Target, MMS19 nucleotide excision repair protein from leotiomyceta (possibly a single domain): MAELQDFMLVAEKDRDEAMRIAGVVASKLESKQTTLIDIVKSLGEYINDEDASIRGKAVSYLTAVIIALPDKFLSRQQIQVLTTFFCARIEDGGSITGLRTLHGMERFDKSMAQDTFRA

Starting antibody Fv: VH: QVQLQQSGPRLVRPSQTLSLTCAISGDSINKYFLFWSWIRQSPSRGLEWLGRTYYQGRWRNDYAVSVKSRITVNPDTSRNQFTLQLNSVTPEDTALYYCARGVGIGLDYYFDYWGQGTLVTVSS VL: QSALTQPASVSGSPGQSITISCTGTSSDVLEDNPVSWYQQHPDKAPKVLLYDDSRRASGVSSRFSGSKSGNTASLTISGLQAEDQADYHCSSALSINSIVFGGGTKLTVL

The predicted pose of the binder on its target:
């Protein structure tokens, strides 16, 4: 919650601070202080905002958190669901953030990244 | 604050289509990471998930294998509601039907709001 | 029946702790799939208690706790109270087309 609000404030102004905040959230995921369900629940209102800039920052937040996670943290099922989500973001406006996130997910499963690119 | 209000007929004859509606207040149906499900409950089978509709850039559906040939779940964003249609019903479809909101990512989910339930009897 | 097995009933006295189990019918069913738990009073819709194996939903008492070891999830209710008398259901998504509930456990508070 607090991390999301802080990220949204600095996302376009201070990239290093934005990534630090995402790293804190990734650490909380690793230590089970939070869950992916709680993270996506907190994003719900922002990802559906009428303002495309707010939607873009919300996608960037999730992207930054995923990139900060250690290798093999995400299950194959979680990777598949998140890939579907980011593919939908490309369709919802061709988001460059969505494309970068799909490339970042390659490190979790190379076979999945190849299939995602062909789809 | 989120409320799911169900409506629809309580008696359906065999071979007809069971149709129920779930109206949502306090939230919008077309939000990411929300899933709009139908779940039924009977003494013989307990709680049984039937299917869902959800928005991920476009509307998608997932249906339980046991009913996939007969079920349709449709969103109606203009009325902020979703419907169940279950074709070719038999007395085995007699149950208490719930709509429910799910929240999560794919297999990581839970149902945080439920409708009040509609007891549907399928009988000649 | 269901891919998740629960005891049909459990009972306890006020103040005691009780545990309700939920076991996959084959090994692996619950190891990789998160479990949620629902409380259902007579003539009422289910209400979520726990998700992601052990996380309490908003407004749920800390008397309710959850755990999972291997293929068995457990709901523990401590400090049992009369209002805890209800049916309890576990649930898990086994695939995109298979979200299952246990058969339910009737808790009686004596």
């Amino acid at each position: 919650m607090a991390e999301l609000q802080d990220f949204m404030l600095v996302a376009e102004k201070d990239r290093d601070e934005a990534m630090r905040i995402a790293g804190v959230v990734a650490s909380k995921l690793e230590s089970k202080q939070t869950t992916l369900i709680d993270i996506v629940k907190s994003l719900g209102e922002y990802i559906n905002d009428e303002d495309a800039s707010i939607r873009g920052k919300a996608v960037s937040y999730l992207t930054a958190v995923i990139i900060a996670l250690p290798d093999k943290f995400l299950s194959r099922q979680q990777i598949q669901v998140l890939t579907t989500f980011f593919c939908a973001r490309i369709e919802d406006g061709g988001s460059i953030t969505g494309l970068r996130t799909l490339h970042g997910m390659e490190r979790f499963d190379k076979s999945m990244a190849q299939d995602t690119f062909r789809a | 604050q989120v409320q799911l209000q169900q409506s629809g007929p309580r008696l359906v004859r065999p071979s007809q289509t069971l149709s129920l509606t779930c109206a949502i207040s306090g939230d919008s149906i077309n939000k990411y990471f929300l899933f709009w499900s139908w779940i039924r409950q009977s003494p013989s089978r307990g709680l049984e998930w039937l299917g869902r509709t959800y928005y991920q850039g476009r509307w998608r559906n997932d249906y339980a294998v046991s009913v996939k040939s007969r079920i349709t779940v449709n969103p109606d964003t203009s009325r902020n509601q979703f419907t169940l249609q279950l074709n070719s019903v038999t007395p085995e479809d007699t149950a208490l039907y719930y709509c429910a909101r799910g929240v999560g990512i794919g297999l990581d989910y839970y149902f945080d709001y439920w409708g009040q339930g509609t007891l549907v009897t399928v009988s000649s | 029946q269901s891919a998740l097995t629960q005891p049909a009933s459990v009972s306890g006295s006020p103040g005691q702790s009780i545990t309700i189990s939920c076991t996959g019918t084959s090994s692996d069913v619950l190891e990789d799939n998160p479990v949620s738990w629902y409380q259902q009073h007579p003539d009422k819709a289910p209400k979520v208690l726990l998700y992601d194996d052990s996380r309490r939903a908003s407004g749920v008492s800390s008397r309710f706790s959850g755990s999972k070891s291997g293929n068995t999830a457990s709901l523990t209710i401590s400090g049992l109270q009369a209002e805890d008398q209800a049916d309890y259901h576990c649930s898990s998504a086994l695939s995109i087309n298979s979200i299952v509930f246990g058969g339910g456990t009737k808790l009686t508070v004596l």

The site was mostly helical and drew on two stretches of the target, Lys32 to Asn48 and Gln77 to Arg89. It mixed hydrophobic residues, including Leu36, Ile37, Val40, Ile47, Val81, Leu82 and Phe85, with polar ones such as Thr35, Asp38 and Lys41. In the starting design, CDR-H1 lay near target Phe85, CDR-H3 spanned both stretches, and the light chain met the edge around target Thr35 and Asp38.

All structures, and every verdict on whether a mutation strengthened, weakened or preserved binding, were computed rather than measured. Residues are numbered sequentially along each chain, and the parent means the best design at the time.

## Step 1: heavy-chain Asn30Leu

Heavy-chain Asn30, in CDR-H1, only grazed target Asn48. Replacing it with leucine greatly reduced predicted binding, and the parent was kept. The variant could not be placed reliably on the target. So faint a contact did not explain the loss, though the asparagine may have supported the shape of the loop.

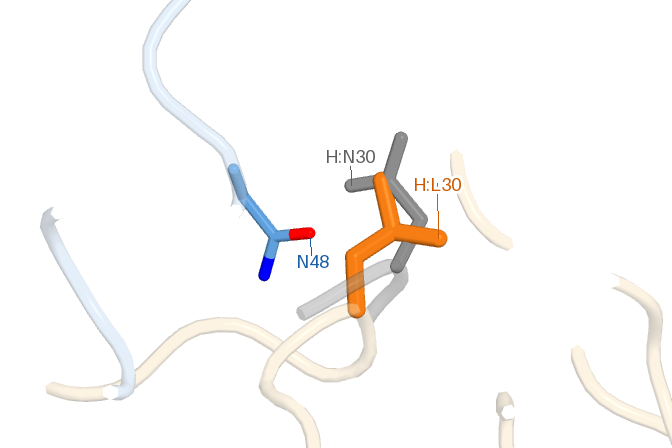
Heavy-chain Asn30Leu, with the old side chain in gray, the new one in orange and target Asn48 in blue. In every panel, a dashed line is a polar contact in that particular model; the text goes by what most predictions agree on, which may be fewer bonds.

## Step 2: heavy-chain Arg58Leu

Leucine replaced heavy-chain Arg58, a CDR-H2 residue with no lasting contact with the target. Predicted binding was essentially unchanged, and the mutation was not carried forward. Leucine did not engage the target either, which suggested that this position contributed little to the interface.

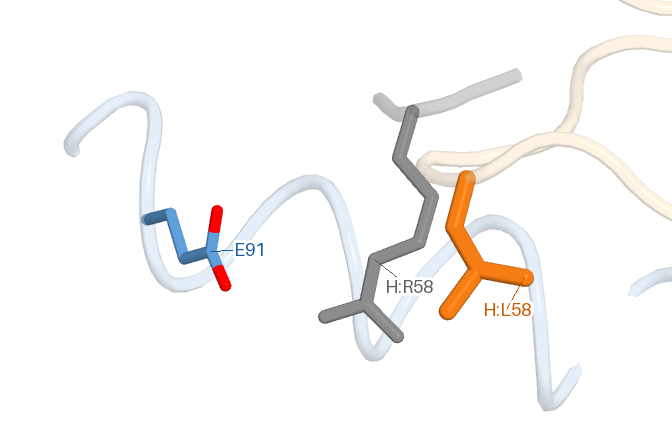
Heavy-chain Arg58Leu, shown with target Glu91.

## Step 3: heavy-chain Lys31Thr/Tyr32Trp

Two neighbors in CDR-H1 changed together. Heavy-chain Lys31 had rested against target Asn48, and heavy-chain Tyr32 against target Ile47 and Phe85. The pair was predicted to improve binding greatly, and this variant became the parent.

Thr31 only brushed target Gly44 and Asn48, while Trp32 lay across target Thr84, Phe85 and Ala88. Target Ile37 also gained a contact with heavy-chain Val103 and lost one with light-chain Tyr51. The larger indole ring probably covered the helix more fully, but this step alone could not divide the credit between the two mutations.

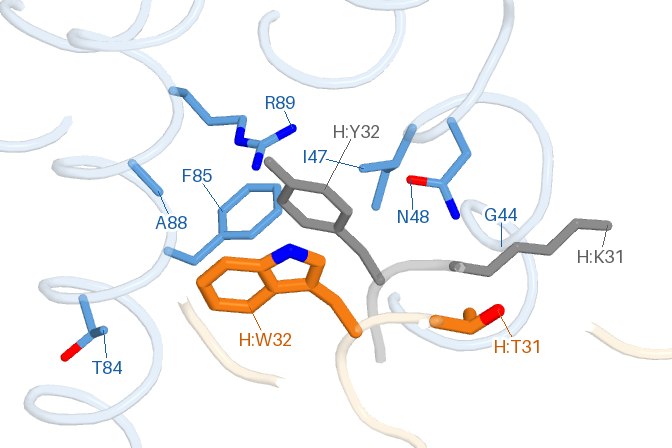
Heavy-chain Lys31Thr/Tyr32Trp, with target Gly44, Ile47, Asn48, Thr84, Phe85, Ala88 and Arg89.

## Step 4: heavy-chain Asp108Thr

In CDR-H3, heavy-chain Asp108 sat against target Ile37. The change to threonine was expected to hurt binding and was dropped. Threonine touched the same isoleucine, so the contacts offered no explanation. The aspartate's charge or its influence on the loop may have mattered.

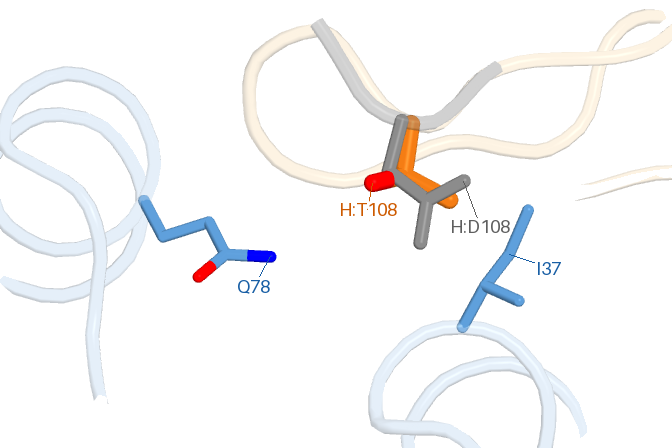
Heavy-chain Asp108Thr, with target Ile37 and Gln78.

## Step 5: heavy-chain Arg60Tyr/Ile105Gln

Heavy-chain Arg60, in CDR-H2, just reached target Thr84. Heavy-chain Ile105, in CDR-H3, nestled among target Leu36, Ile37, Gln78, Val81 and Leu82, with its backbone hydrogen-bonded to that glutamine. With tyrosine and glutamine in their places, predicted binding fell sharply, and the parent stood.

No dependable model of the complex emerged. Burying a polar amide in a mostly hydrophobic patch was a plausible cause, although the tyrosine could also have contributed.

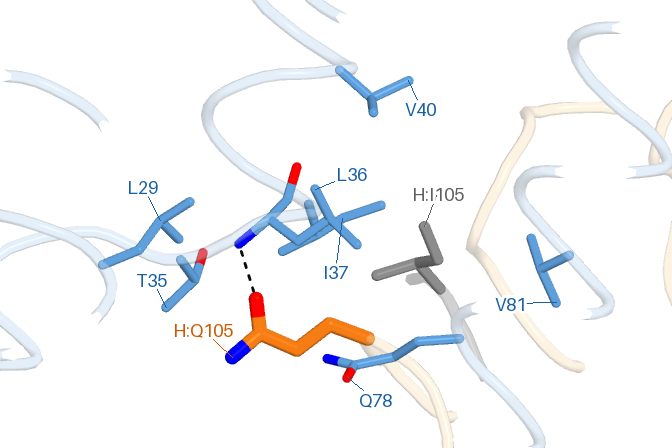
Heavy-chain Ile105Gln, with target residues including Leu36, Ile37, Val40, Gln78 and Val81.

## Step 6: heavy-chain Ile105Arg

Heavy-chain Ile105 was next changed alone, putting arginine into the patch around target Leu36, Val81 and Leu82. This was predicted to impair binding severely and was not kept. The bound arrangement was again uncertain. A long, charged side chain probably could not recover the cost of shedding water among those nonpolar residues.

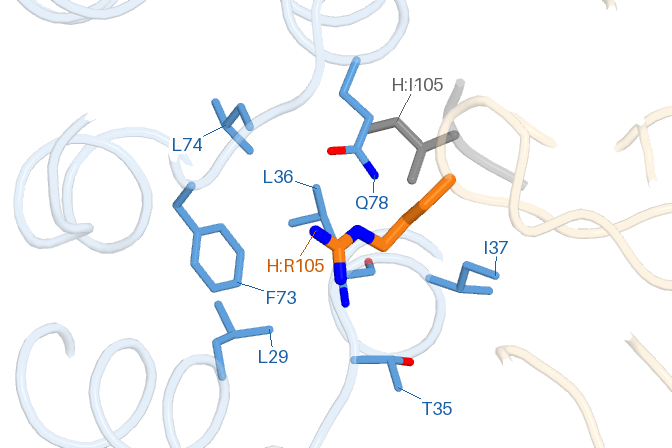
Heavy-chain Ile105Arg overlaid on the parent's pose, with target residues including Leu36, Ile37, Phe73, Leu74 and Gln78.

## Step 7: light-chain Ser98Tyr

Light-chain Ser98, in CDR-L3, made no persistent contact with the target. Tyrosine there improved predicted binding and was carried forward.

The tyrosine did not settle on the target either. Elsewhere, however, heavy-chain Thr31 now pressed against target Gly44, and heavy-chain Trp32 reached target Ile47. The benefit may have been indirect, perhaps through a small shift in how the loops sat, but the contacts did not reveal a mechanism.

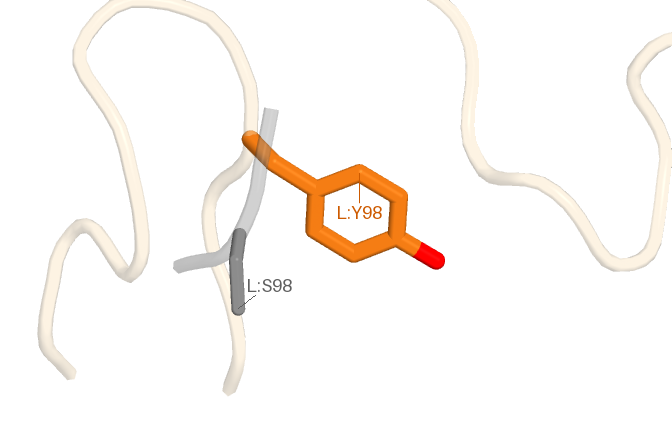
Light-chain Ser98Tyr, with no target residue near enough to be drawn.

## Step 8: heavy-chain Trp32Gln/Asp108Tyr

Heavy-chain Trp32 covered target Ile47, Thr84, Phe85 and Ala88, while heavy-chain Asp108 adjoined target Ile37. Exchanging them for glutamine and tyrosine was expected to hurt binding badly, and neither was retained.

The variant had no well-defined position on the target. Loss of the broad aromatic surface, crowding by the new tyrosine, or both could have been responsible.

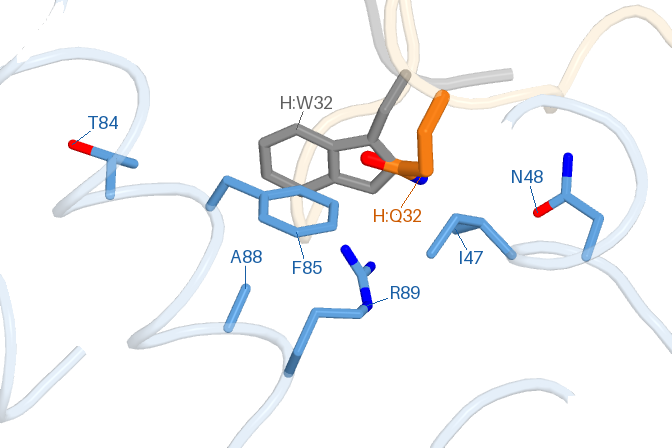
Heavy-chain Trp32Gln, with target Ile47, Asn48, Thr84, Phe85, Ala88 and Arg89.

## Step 9: heavy-chain Trp32Tyr

Heavy-chain Trp32, which stretched from target Ile47 to Ala88, was returned to the original tyrosine. Predicted binding was greatly reduced, so tryptophan stayed.

Tyrosine still met target Ile47 and Phe85 but no longer reached Thr84 or Ala88. A salt bridge between light-chain Arg55 and target Asp38 also disappeared. This single reversion suggested that tryptophan had supplied much of the gain in step 3, probably because its fused rings spanned a surface too wide for one ring.

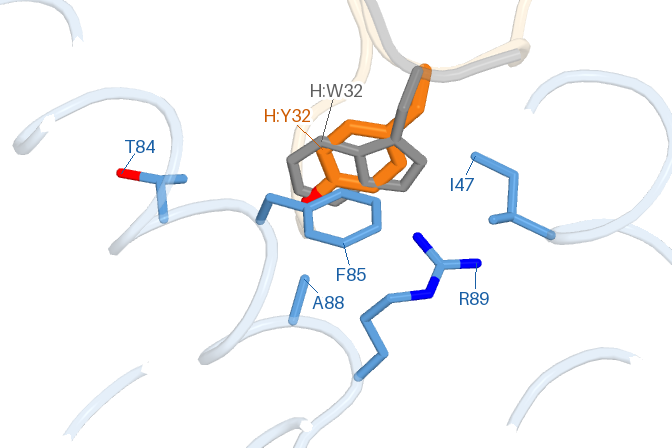
Heavy-chain Trp32Tyr, with target Ile47, Thr84, Phe85, Ala88 and Arg89.

## Step 10: heavy-chain Thr31Ser/light-chain Tyr51His

Heavy-chain Thr31 touched target Gly44 and hydrogen-bonded to target Asn48. Light-chain Tyr51, a framework residue, leaned on target Ile37 and Asp38 and hydrogen-bonded to the latter. Substituting serine and histidine reduced predicted binding, and the parent remained.

Ser31 only skimmed target Asn48, and His51 contacted target Thr35 instead of the tyrosine's partners. Light-chain Arg55 lost its salt bridge to target Asp38, while gaining contact with target Lys32 and a hydrogen bond to the backbone of target Thr34. Both smaller side chains gave up a hydrogen bond, so either might have caused the decline.

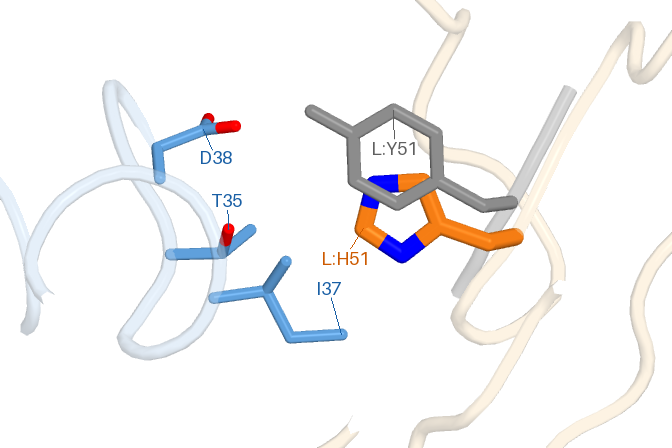
Light-chain Tyr51His, with target Thr35, Ile37 and Asp38.

## Step 11: heavy-chain Trp32Met/Phe33Leu

Two aromatic residues flanked target Phe85. Heavy-chain Trp32 also met target Ile47, Thr84 and Ala88, and heavy-chain Phe33 met target Val40 and Val81. Replacing them with methionine and leucine was predicted to impair binding strongly, and the pair was discarded.

The model gave no trustworthy contacts. Since both replacements were hydrophobic, the size and flat shape of one or both rings had probably mattered too.

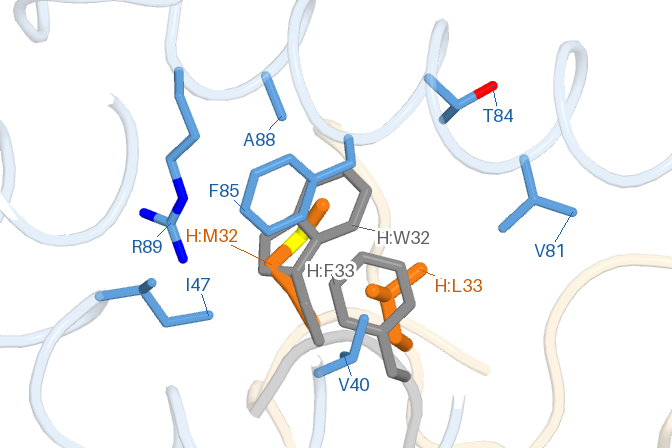
Heavy-chain Trp32Met/Phe33Leu, with target residues including Val40, Ile47, Val81, Thr84, Phe85 and Ala88.

## Step 12: heavy-chain Tyr110Glu

Heavy-chain Tyr110, in CDR-H3, lay against target Ile37 and hydrogen-bonded to target Lys41. Glutamate in its place was expected to help binding, and the variant became the new parent.

Glu110 kept the contact with target Ile37 and formed a salt bridge with the lysine. Light-chain Tyr51 gained packing and a hydrogen bond with target Thr35, while heavy-chain Ile105 lost touch with target Ile37 and Val81. Turning a neutral hydrogen bond into a charge pair was the likeliest source of the gain.

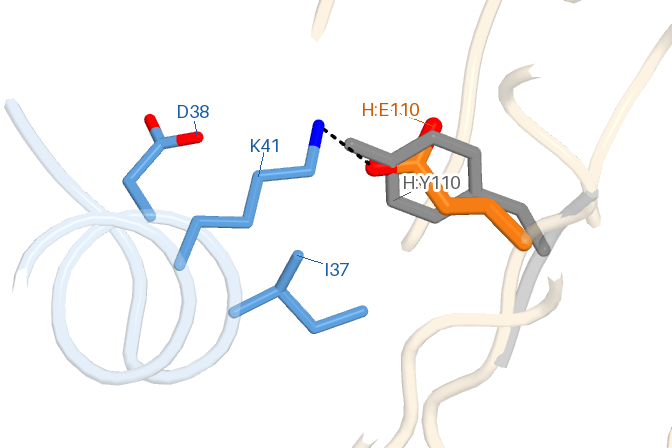
Heavy-chain Tyr110Glu, with target Ile37, Asp38 and Lys41.

## Step 13: heavy-chain Arg101Asn/Ile105Phe

Heavy-chain Arg101, in CDR-H3, held a positive charge close to that of target Lys41. Heavy-chain Ile105 contacted target Leu36, Gln78 and Leu82. With asparagine and phenylalanine substituted, predicted binding was much reduced, and the parent was kept.

Asn101 made no stable target contact. Phe105 added target Val40 and Val81 to its neighbors but lost the backbone hydrogen bond to target Gln78. Neither removing a like charge nor widening the contact ensured a gain. The ring may have displaced the loop, or the arginine may have supported it.

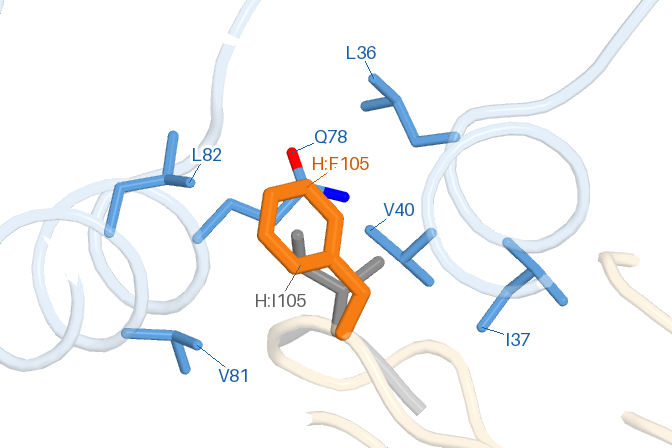
Heavy-chain Ile105Phe, with target Leu36, Ile37, Val40, Gln78, Val81 and Leu82.

## Step 14: heavy-chain Val103Glu

Glutamate replaced heavy-chain Val103, a CDR-H3 residue tucked against target Ile37 and Lys41. Predicted binding dropped steeply, and valine was retained. No reliable complex was obtained. Despite the nearby lysine, this position may have been too enclosed to accept a longer, charged side chain.

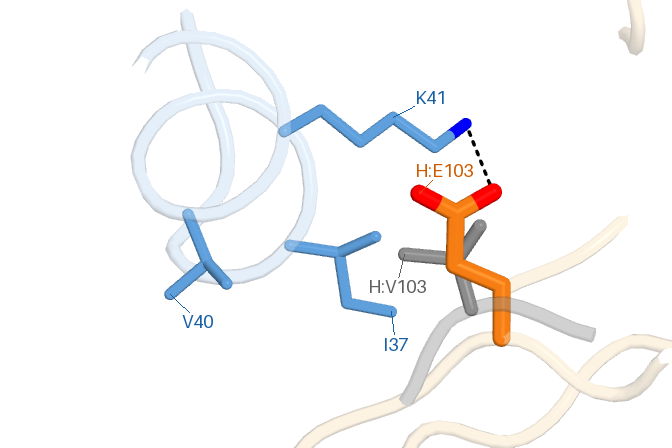
Heavy-chain Val103Glu, with target Ile37, Val40 and Lys41.

## Step 15: heavy-chain Val103Phe

The same valine, beside target Ile37 and Lys41, was changed to phenylalanine. The mutation was expected to hurt binding greatly and was set aside. Its placement on the target was unresolved. Because both a charged and a nonpolar replacement fared poorly, limited room was a reasonable shared explanation.

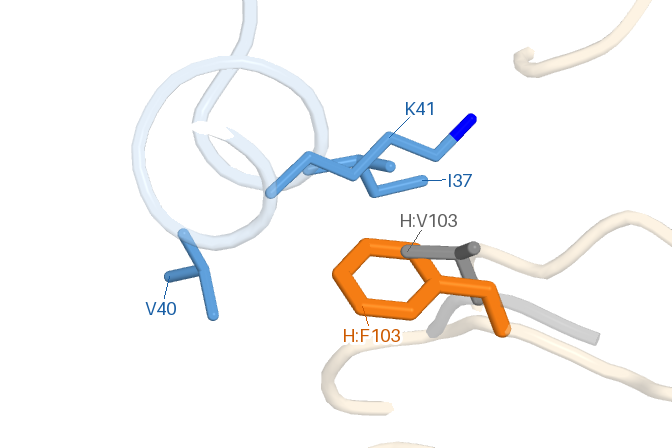
Heavy-chain Val103Phe, with target Ile37, Val40 and Lys41.

## Step 16: heavy-chain Leu107Phe

Heavy-chain Leu107, in CDR-H3, rested on target Gln77. Phenylalanine there was predicted to impair binding, so leucine stayed. The ring met the same glutamine and found no new partner. The contacts did not account for the loss, though the rigid ring may have fitted less comfortably.

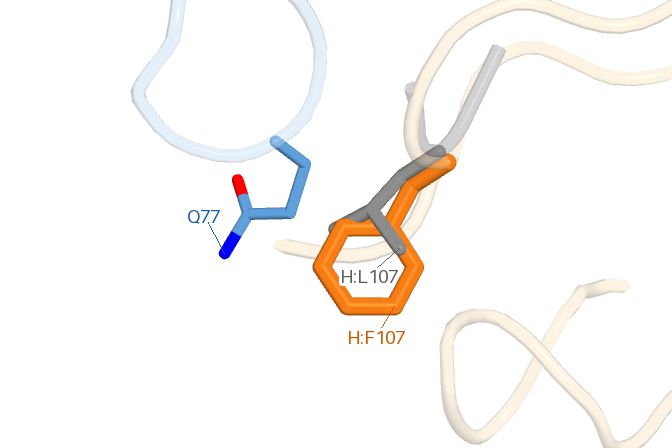
Heavy-chain Leu107Phe, with target Gln77.

## The resulting design

The best design came from step 12 and carried heavy-chain Lys31Thr/Tyr32Trp/Tyr110Glu with light-chain Ser98Tyr. Its predicted binding was greatly improved over the start, and its interface was modelled with confidence.

Final sequence: VH: QVQLQQSGPRLVRPSQTLSLTCAISGDSINTWFLFWSWIRQSPSRGLEWLGRTYYQGRWRNDYAVSVKSRITVNPDTSRNQFTLQLNSVTPEDTALYYCARGVGIGLDYEFDYWGQGTLVTVSS VL: QSALTQPASVSGSPGQSITISCTGTSSDVLEDNPVSWYQQHPDKAPKVLLYDDSRRASGVSSRFSGSKSGNTASLTISGLQAEDQADYHCSSALSINYIVFGGGTKLTVL

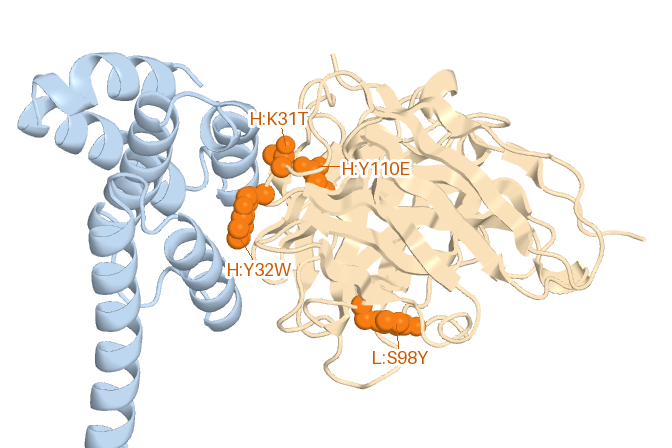
The whole final complex, with the target in pale blue, the binder in pale orange and the side chains that differ from the start as orange spheres.

## What the predictions favored

Around target Phe85, the predictions favored broad aromatic coverage. Heavy-chain Trp32 had the clearest support, with heavy-chain Phe33 beside it. In CDR-H3 they favored aliphatic side chains: heavy-chain Val103 against target Ile37 and Lys41, heavy-chain Ile105 against target Leu36 and Leu82 with a backbone hydrogen bond to target Gln78, and heavy-chain Leu107 on target Gln77.

Target Lys41 suited an acidic partner at heavy-chain position 110, alongside a salt bridge from heavy-chain Asp112. The favored design also kept hydrogen bonds from heavy-chain Thr31 to target Asn48 and from light-chain Tyr51 to target Thr35 and Asp38, with light-chain Arg55 pairing with that aspartate. Light-chain Tyr98 appeared to help indirectly.

The heavy-chain changes to avoid were a smaller side chain at 32, a charged or bulkier one at 103, arginine at 105, phenylalanine at 107, leucine at 30 and threonine at 108. Glutamine and phenylalanine at 105 also looked unfavorable, although each was tried only alongside another mutation.